# Mutating an antibody against an SCP domain protein

The antibody covered a patch of loops, strands and helices, part hydrophobic and part polar, on an SCP domain-containing protein from Lophotrochozoa. All structures and binding effects described here came from computer prediction, not from experiments.

Target sequence: MGCCYSQIFKSKDLSAFAQKWAEHLAASNSFQHSDCMHKGDRLGENIACKWSSSGGDYSGKEACDQWYSEISKHDFKNEPRATGTGHFTQMVWKGSKEIGVGKAKTSGGKVIVVASYRPAGNLVGSYKENVNPPK

Starting antibody Fv: VH: QVQLQESGPGLVKPSETLSLTCAVSGHSILSDDSWGWIRQPPGRGLEWIGSIFNGGNTETNPSLKSRATISVDTSKNQFSLKLNSVTAADTAVYYCARGPLLQFIFDYWGQGTLVTVSS VL: DIQLTQSPSFLSASVGDRVTIICRASQGIGKNLAWYQQKPGKAPKLLIYAASKLQSGVPSRFSGSGSGTEFTLTISSLQPEDFATYYCQQDFREPPTFGQGTKVEIK

Numbering is sequential along each chain. At the start, heavy-chain Leu102 lay against target Leu25, Phe31, Ile47, Cys49 and Ile112, while heavy-chain Phe104 and light-chain Glu94 touched target Trp51. Each mutant was made from, and compared with, the template, meaning the best design so far.

## 1. CDR-H1 and CDR-H3

Heavy-chain S28L and L101D reduced predicted binding and were dropped. The mutant could not be placed reliably. Heavy-chain Ser28 had only grazed target Gly84, but heavy-chain Leu101 had rested on target Phe31, where a charge probably suited the aromatic ring poorly.

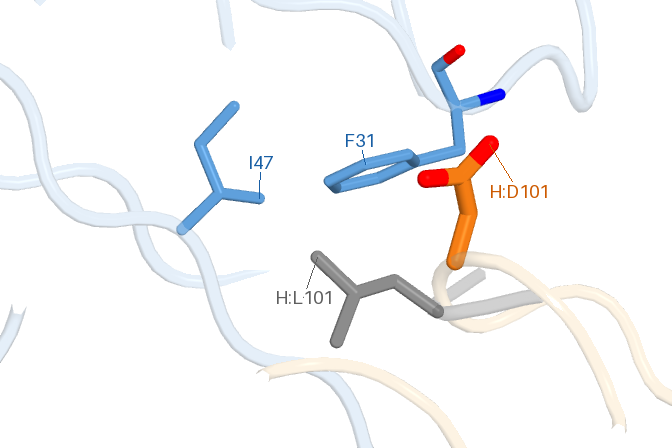
Heavy-chain L101D, overlaid on the template's pose near target Phe31 and Ile47, with the old side chain gray, the new one orange and target residues blue. Dashes in these pictures mark polar contacts in a single prediction; the discussion ignores those that don't recur across predictions.

## 2. CDR-H2

With heavy-chain N54H and N57K, the mutant scored below the template and was set aside. Both asparagines had brushed target Gln66, and the first also target Glu70. Such faint contacts did not explain why no dependable binding arrangement emerged.

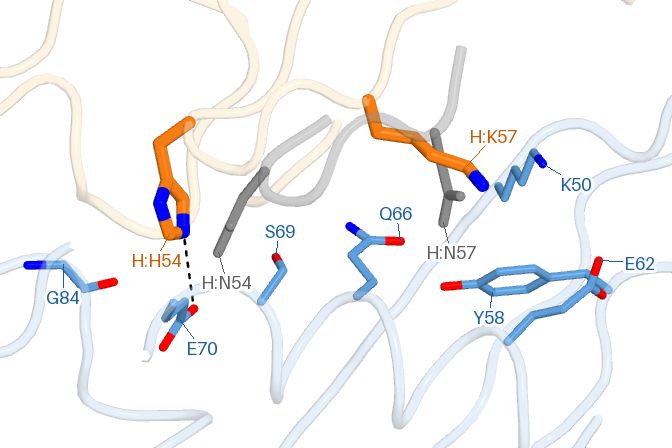
Heavy-chain N54H and N57K near target Gln66, Ser69 and Glu70.

## 3. CDR-H2 and CDR-H3

Heavy-chain F53M and L102I improved predicted binding, and this mutant became the template. Like the phenylalanine before it, heavy-chain Met53 only skimmed target Cys49. Heavy-chain Ile102 kept most of leucine's hydrophobic contacts and its backbone hydrogen bond to target Lys110, but traded target Ile47 for Ser30. Heavy-chain Leu101 picked up target Ile47, and heavy-chain Gln103 bonded to the backbone of target Phe31. The branched isoleucine may have reseated the loop, though neither mutation was tested alone.

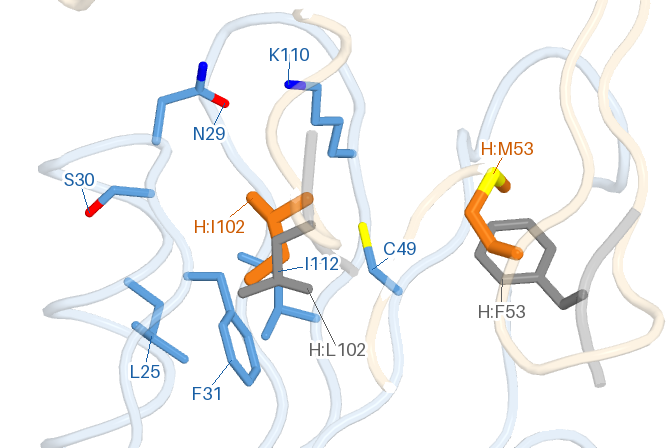
Heavy-chain L102I and F53M, with target Leu25, Phe31, Cys49 and Ile112.

## 4. CDR-H3

Heavy-chain P100D and F104M scored far above the template and were carried forward. Heavy-chain Asp100 grazed target Phe31, as proline had, and now Trp51 too. Heavy-chain Met104 retained phenylalanine's contacts with target Trp51 and Lys110, while heavy-chain Ser34, Trp48 and Ser51 closed around that tryptophan.

A flexible methionine, or the removal of a rigid proline, may have let the ring settle in. The gain came despite losing the new heavy-chain Gln103 bond and a salt bridge between light-chain Asp91 and target Lys110.

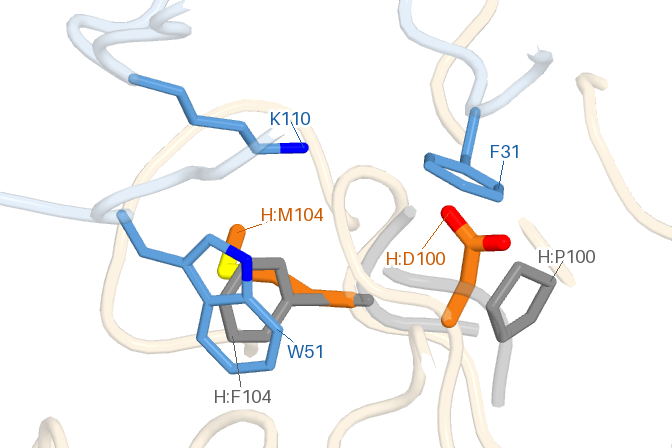
Heavy-chain F104M and P100D beside target Phe31, Trp51 and Lys110.

## 5. CDR-H2, CDR-H3 and CDR-L3

Heavy-chain G55L and Q103R with light-chain E94S sharply reduced predicted binding, so the template stayed. Heavy-chain Leu55 reached target Glu70, whereas glycine had skimmed target Ser69. Heavy-chain Arg103 exchanged packing on target Ser30 for hydrogen bonds to the backbone of target Ser28 and Asn29. Light-chain Ser94 kept target Trp51 but lost Ser52.

Elsewhere, heavy-chain Glu59 lost its bond to the backbone of target Trp51, and heavy-chain Leu101 left target Ile47. These losses may have outweighed the new contacts.

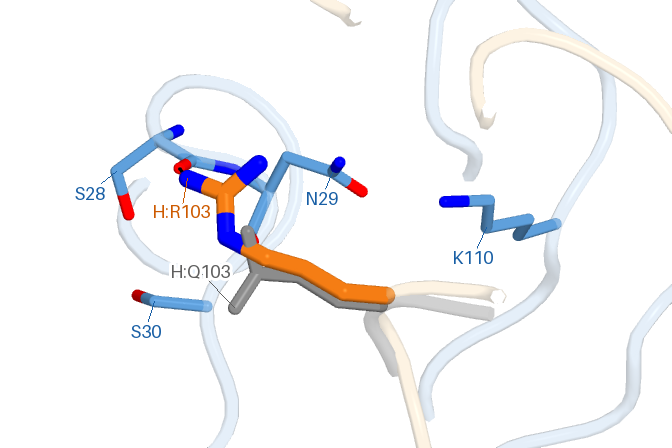
Heavy-chain Q103R with target Ser28, Asn29, Ser30 and Lys110.

## 6. CDR-H1 and CDR-H3

After heavy-chain S28P, L30I and D100N, predicted binding was essentially unchanged, and the template was retained. Heavy-chain Pro28 sat against target Ala82 and Thr83, heavy-chain Ile30 added target Glu70 to leucine's contacts, and heavy-chain Asn100 pressed closer to target Phe31. Heavy-chain Leu101 again lost target Ile47, possibly offsetting these gains.

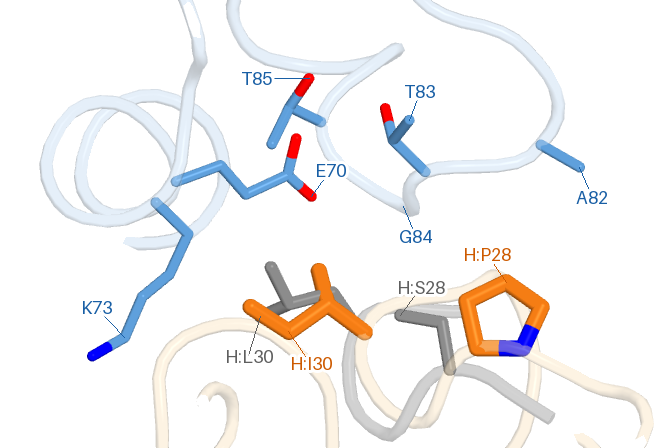
Heavy-chain L30I and S28P near target Glu70, Lys73, Thr83 and Gly84.

## 7. CDR-H3 and CDR-L3

Heavy-chain L101I with light-chain F92W scored far below the template and was discarded. Heavy-chain Ile101 stayed on target Phe31 but swapped Ile47 for Cys49. Light-chain Trp92 kept phenylalanine's packing on target Ser107 and Gly108 and added a hydrogen bond to that serine. However, heavy-chain Ser34, Trp48 and Ser51 all left target Trp51, suggesting that the changed shapes disturbed the wider fit.

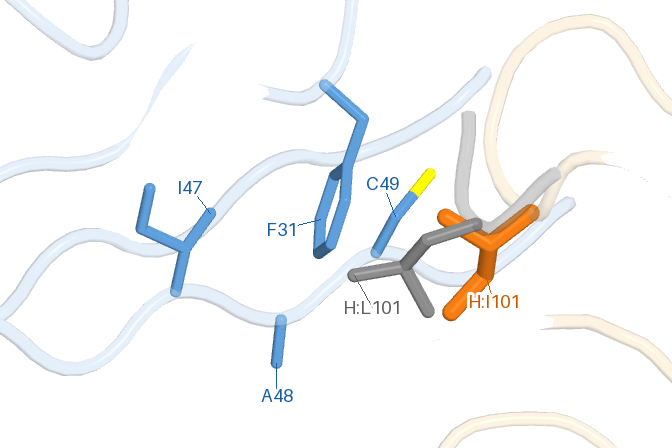
Heavy-chain L101I among target Phe31, Ile47, Ala48 and Cys49.

## 8. CDR-H1 and CDR-H3

Heavy-chain D32T and M104E greatly reduced predicted binding and were not kept. No credible complex emerged. Heavy-chain Asp32 had hydrogen-bonded to target His33 and His87, which threonine might not replicate. The glutamate also put a charge where methionine had covered target Trp51.

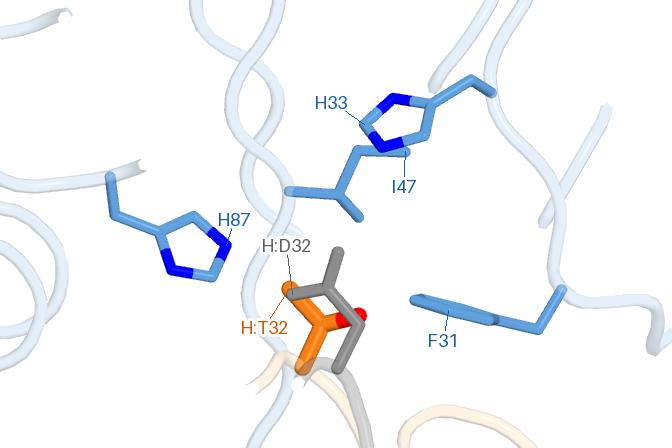
Heavy-chain D32T near target Phe31, His33 and His87.

## 9. CDR-H2 and CDR-H3

Heavy-chain E59D and I102L left the mutant far below the template, which stood. One carbon shorter than glutamate, heavy-chain Asp59 hardly reached target Trp51 and lost the bond to its backbone. The restored heavy-chain Leu102 lacked isoleucine's contacts with target Asn29 and Cys49. Reach and branching both plausibly mattered, even in such conservative mutations.

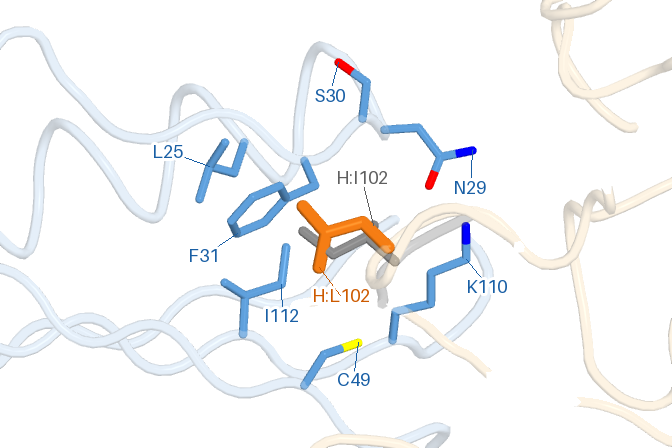
Heavy-chain I102L with target Leu25, Asn29, Phe31, Cys49 and Ile112.

## 10. CDR-H3 and CDR-L3

Predicted binding with heavy-chain L101W and light-chain R93H was much reduced, and the pair was dropped. The antibody's position became uncertain. Tryptophan may have been too large for leucine's place against target Phe31 and Ile47, and histidine may have missed light-chain Arg93's bond to the backbone of target Gly108.

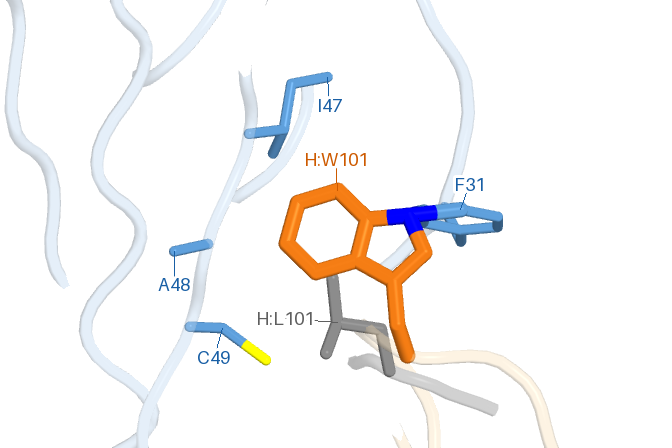
Heavy-chain L101W beside target Phe31, Ile47 and Cys49.

## 11. CDR-H2, CDR-H3 and CDR-L3

Heavy-chain G55Y and D100L with light-chain R93N scored far below the template and went no further. Without a trustworthy structure, the cause was unclear. The mutations added bulk at a glycine near target Ser69, removed a polar group near target Phe31, and replaced the arginine that had bonded to target Gly108.

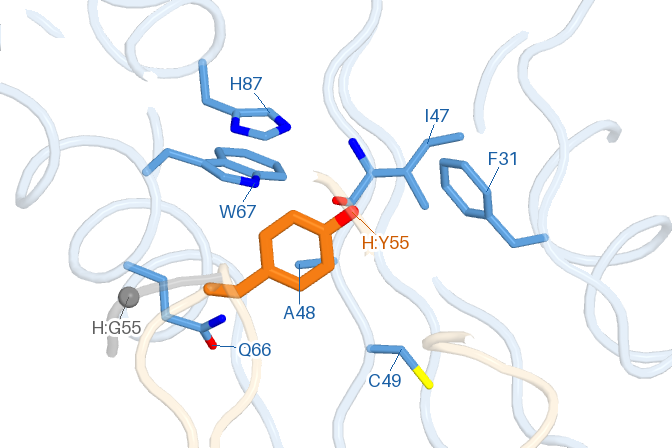
Heavy-chain G55Y, overlaid on the template's pose near target Ile47, Gln66 and Trp67.

## 12. CDR-H1, CDR-H2 and CDR-H3

Heavy-chain L30G, G55L and D100K strongly reduced predicted binding and were rejected. The binding geometry was unresolved. Glycine removed the side chain that had lain on target Lys73 and Gly84, leucine again enlarged heavy-chain position 55, and lysine reversed the charge near target Phe31. Any of these could have contributed.

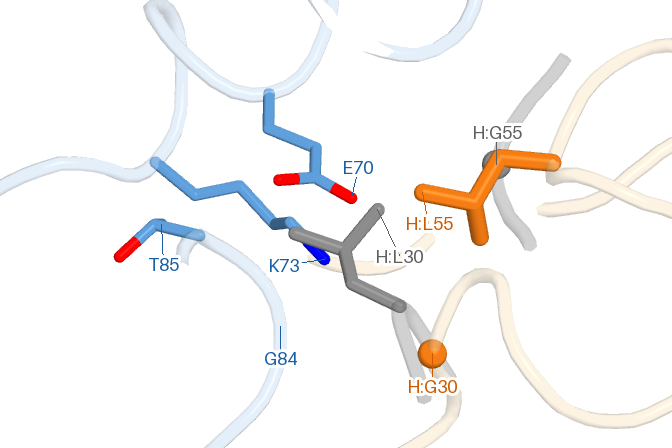
Heavy-chain L30G and G55L with target Glu70, Lys73 and Gly84.

## 13. CDR-H3

With heavy-chain D100Y and I102K, the mutant scored far below the template and was abandoned. It found no convincing placement. Lysine brought a charge to isoleucine's hydrophobic site among target Leu25, Phe31 and Ile112, probably a costly change, while tyrosine may have crowded the space near target Trp51.

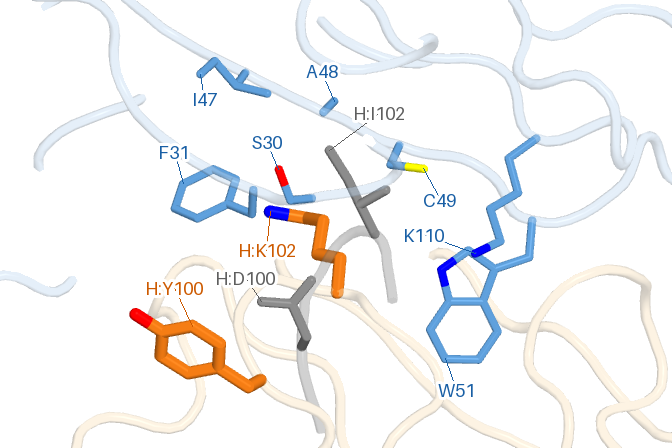
Heavy-chain I102K and D100Y, overlaid on the template's pose near target Phe31, Cys49 and Trp51.

## 14. CDR-H2, CDR-H3 and CDR-L3

Heavy-chain M53Y and M104S with light-chain F92T reduced predicted binding substantially, so the template remained. The modelled complex was unreliable. Both methionines had touched target Trp51, and the phenylalanine had covered target Ser107 and Gly108. Serine and threonine probably supplied too little nonpolar surface.

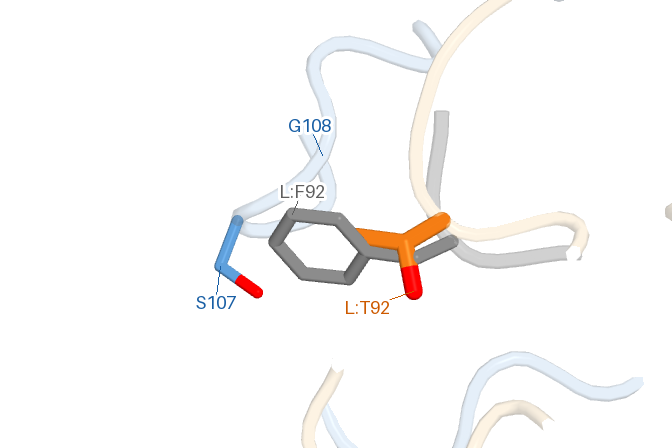
Light-chain F92T, overlaid on the template's pose beside target Ser107 and Gly108.

## 15. CDR-H1 and CDR-H3

Heavy-chain S34Y, L101Y and I102L scored far below the template and were left behind. No secure fit was found. Tyrosines may have crowded the places where serine had met target Trp51 and leucine had met target Phe31, and heavy-chain position 102 again lost its isoleucine.

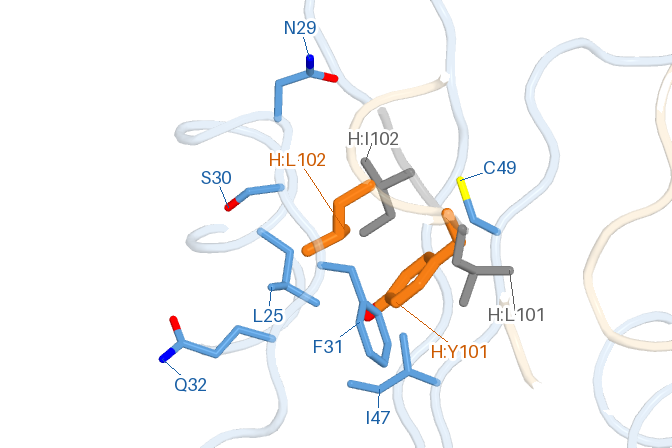
Heavy-chain I102L and L101Y, overlaid on the template's pose near target Leu25, Phe31 and Ile47.

## 16. CDR-H1 and CDR-H3

Heavy-chain D32F and I102V markedly reduced predicted binding and were not adopted. The antibody's orientation was in doubt. Phenylalanine could not supply aspartate's side-chain hydrogen bonds to target His33 and His87, and the smaller valine may have underfilled the site by target Leu25 and Ile112.

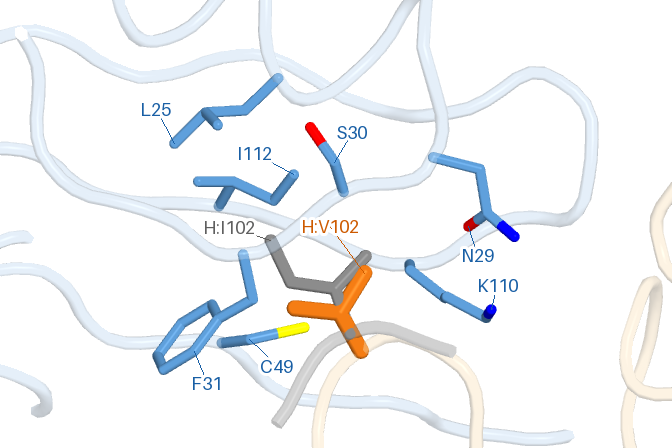
Heavy-chain I102V with target Leu25, Phe31, Cys49 and Ile112.

## 17. CDR-H3 and CDR-L3

Heavy-chain Q103S with light-chain E94S and P96L improved predicted binding, and this mutant became the template. Heavy-chain Ser103 kept target Asn29 but lost Ser30. Light-chain Ser94 stayed on target Trp51 and moved from target Ser52 to Ser53. Light-chain Leu96 met target Trp51, where proline had made no lasting contact, perhaps compensating as heavy-chain Ser34, Trp48 and Ser51 withdrew.

Heavy-chain Asn57 gained a hydrogen bond to target Gln66, and heavy-chain Glu59 one to the backbone of target Ser53. Light-chain E94S had also appeared in mutant 5, so its own effect remained unknown.

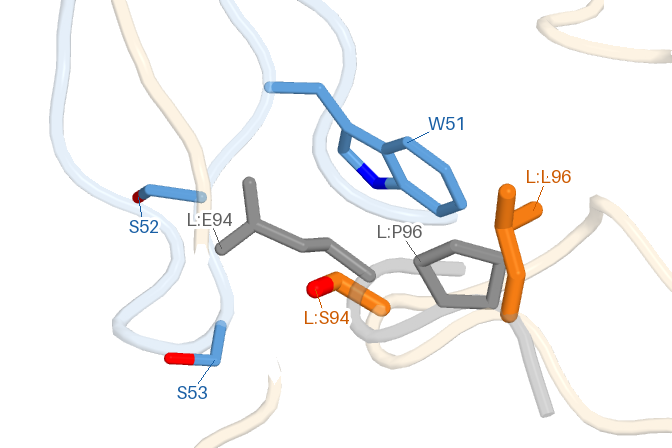
Light-chain E94S and P96L beside target Trp51, Ser52 and Ser53.

## The resulting antibody

Mutant 17 was the best overall, with a confidently modelled interface and predicted binding far above the start. It carried heavy-chain F53M, P100D, L102I, Q103S and F104M, plus light-chain E94S and P96L.

Final sequence: VH: QVQLQESGPGLVKPSETLSLTCAVSGHSILSDDSWGWIRQPPGRGLEWIGSIMNGGNTETNPSLKSRATISVDTSKNQFSLKLNSVTAADTAVYYCARGDLISMIFDYWGQGTLVTVSS VL: DIQLTQSPSFLSASVGDRVTIICRASQGIGKNLAWYQQKPGKAPKLLIYAASKLQSGVPSRFSGSGSGTEFTLTISSLQPEDFATYYCQQDFRSPLTFGQGTKVEIK

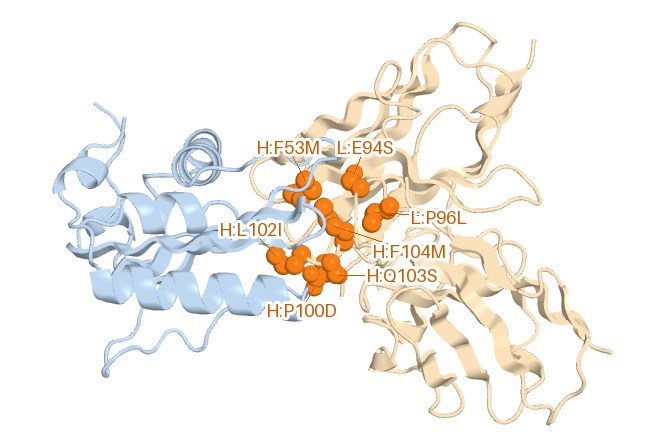
The final complex, with the target pale blue, the antibody pale orange and mutated side chains as orange spheres.

## What the predictions favored

The predictions favored aliphatic side chains on the target's hydrophobic surfaces: heavy-chain Leu101 and Ile102 against target Phe31 and Cys49, and heavy-chain Met104 and light-chain Leu96 against target Trp51. Light-chain Phe92 covered target Ser107 and Gly108.

Around this core, they favored polar groups with suitable reach: heavy-chain Asp32 for target His33 and His87, heavy-chain Glu59 for the target's Trp51–Ser53 loop, and light-chain Asp91 for target Asn29 and Lys110. Heavy-chain position 100 appeared to accept aspartate or asparagine.

Mutants fared poorly when they carried charges at heavy-chain positions 101, 102 or 104, large rings at heavy-chain position 101, bulk at heavy-chain Gly55, or replacements for heavy-chain Asp32 or Glu59. Because mutations always came in groups, these preferences remained inferences. Added contacts alone did not ensure better predicted binding.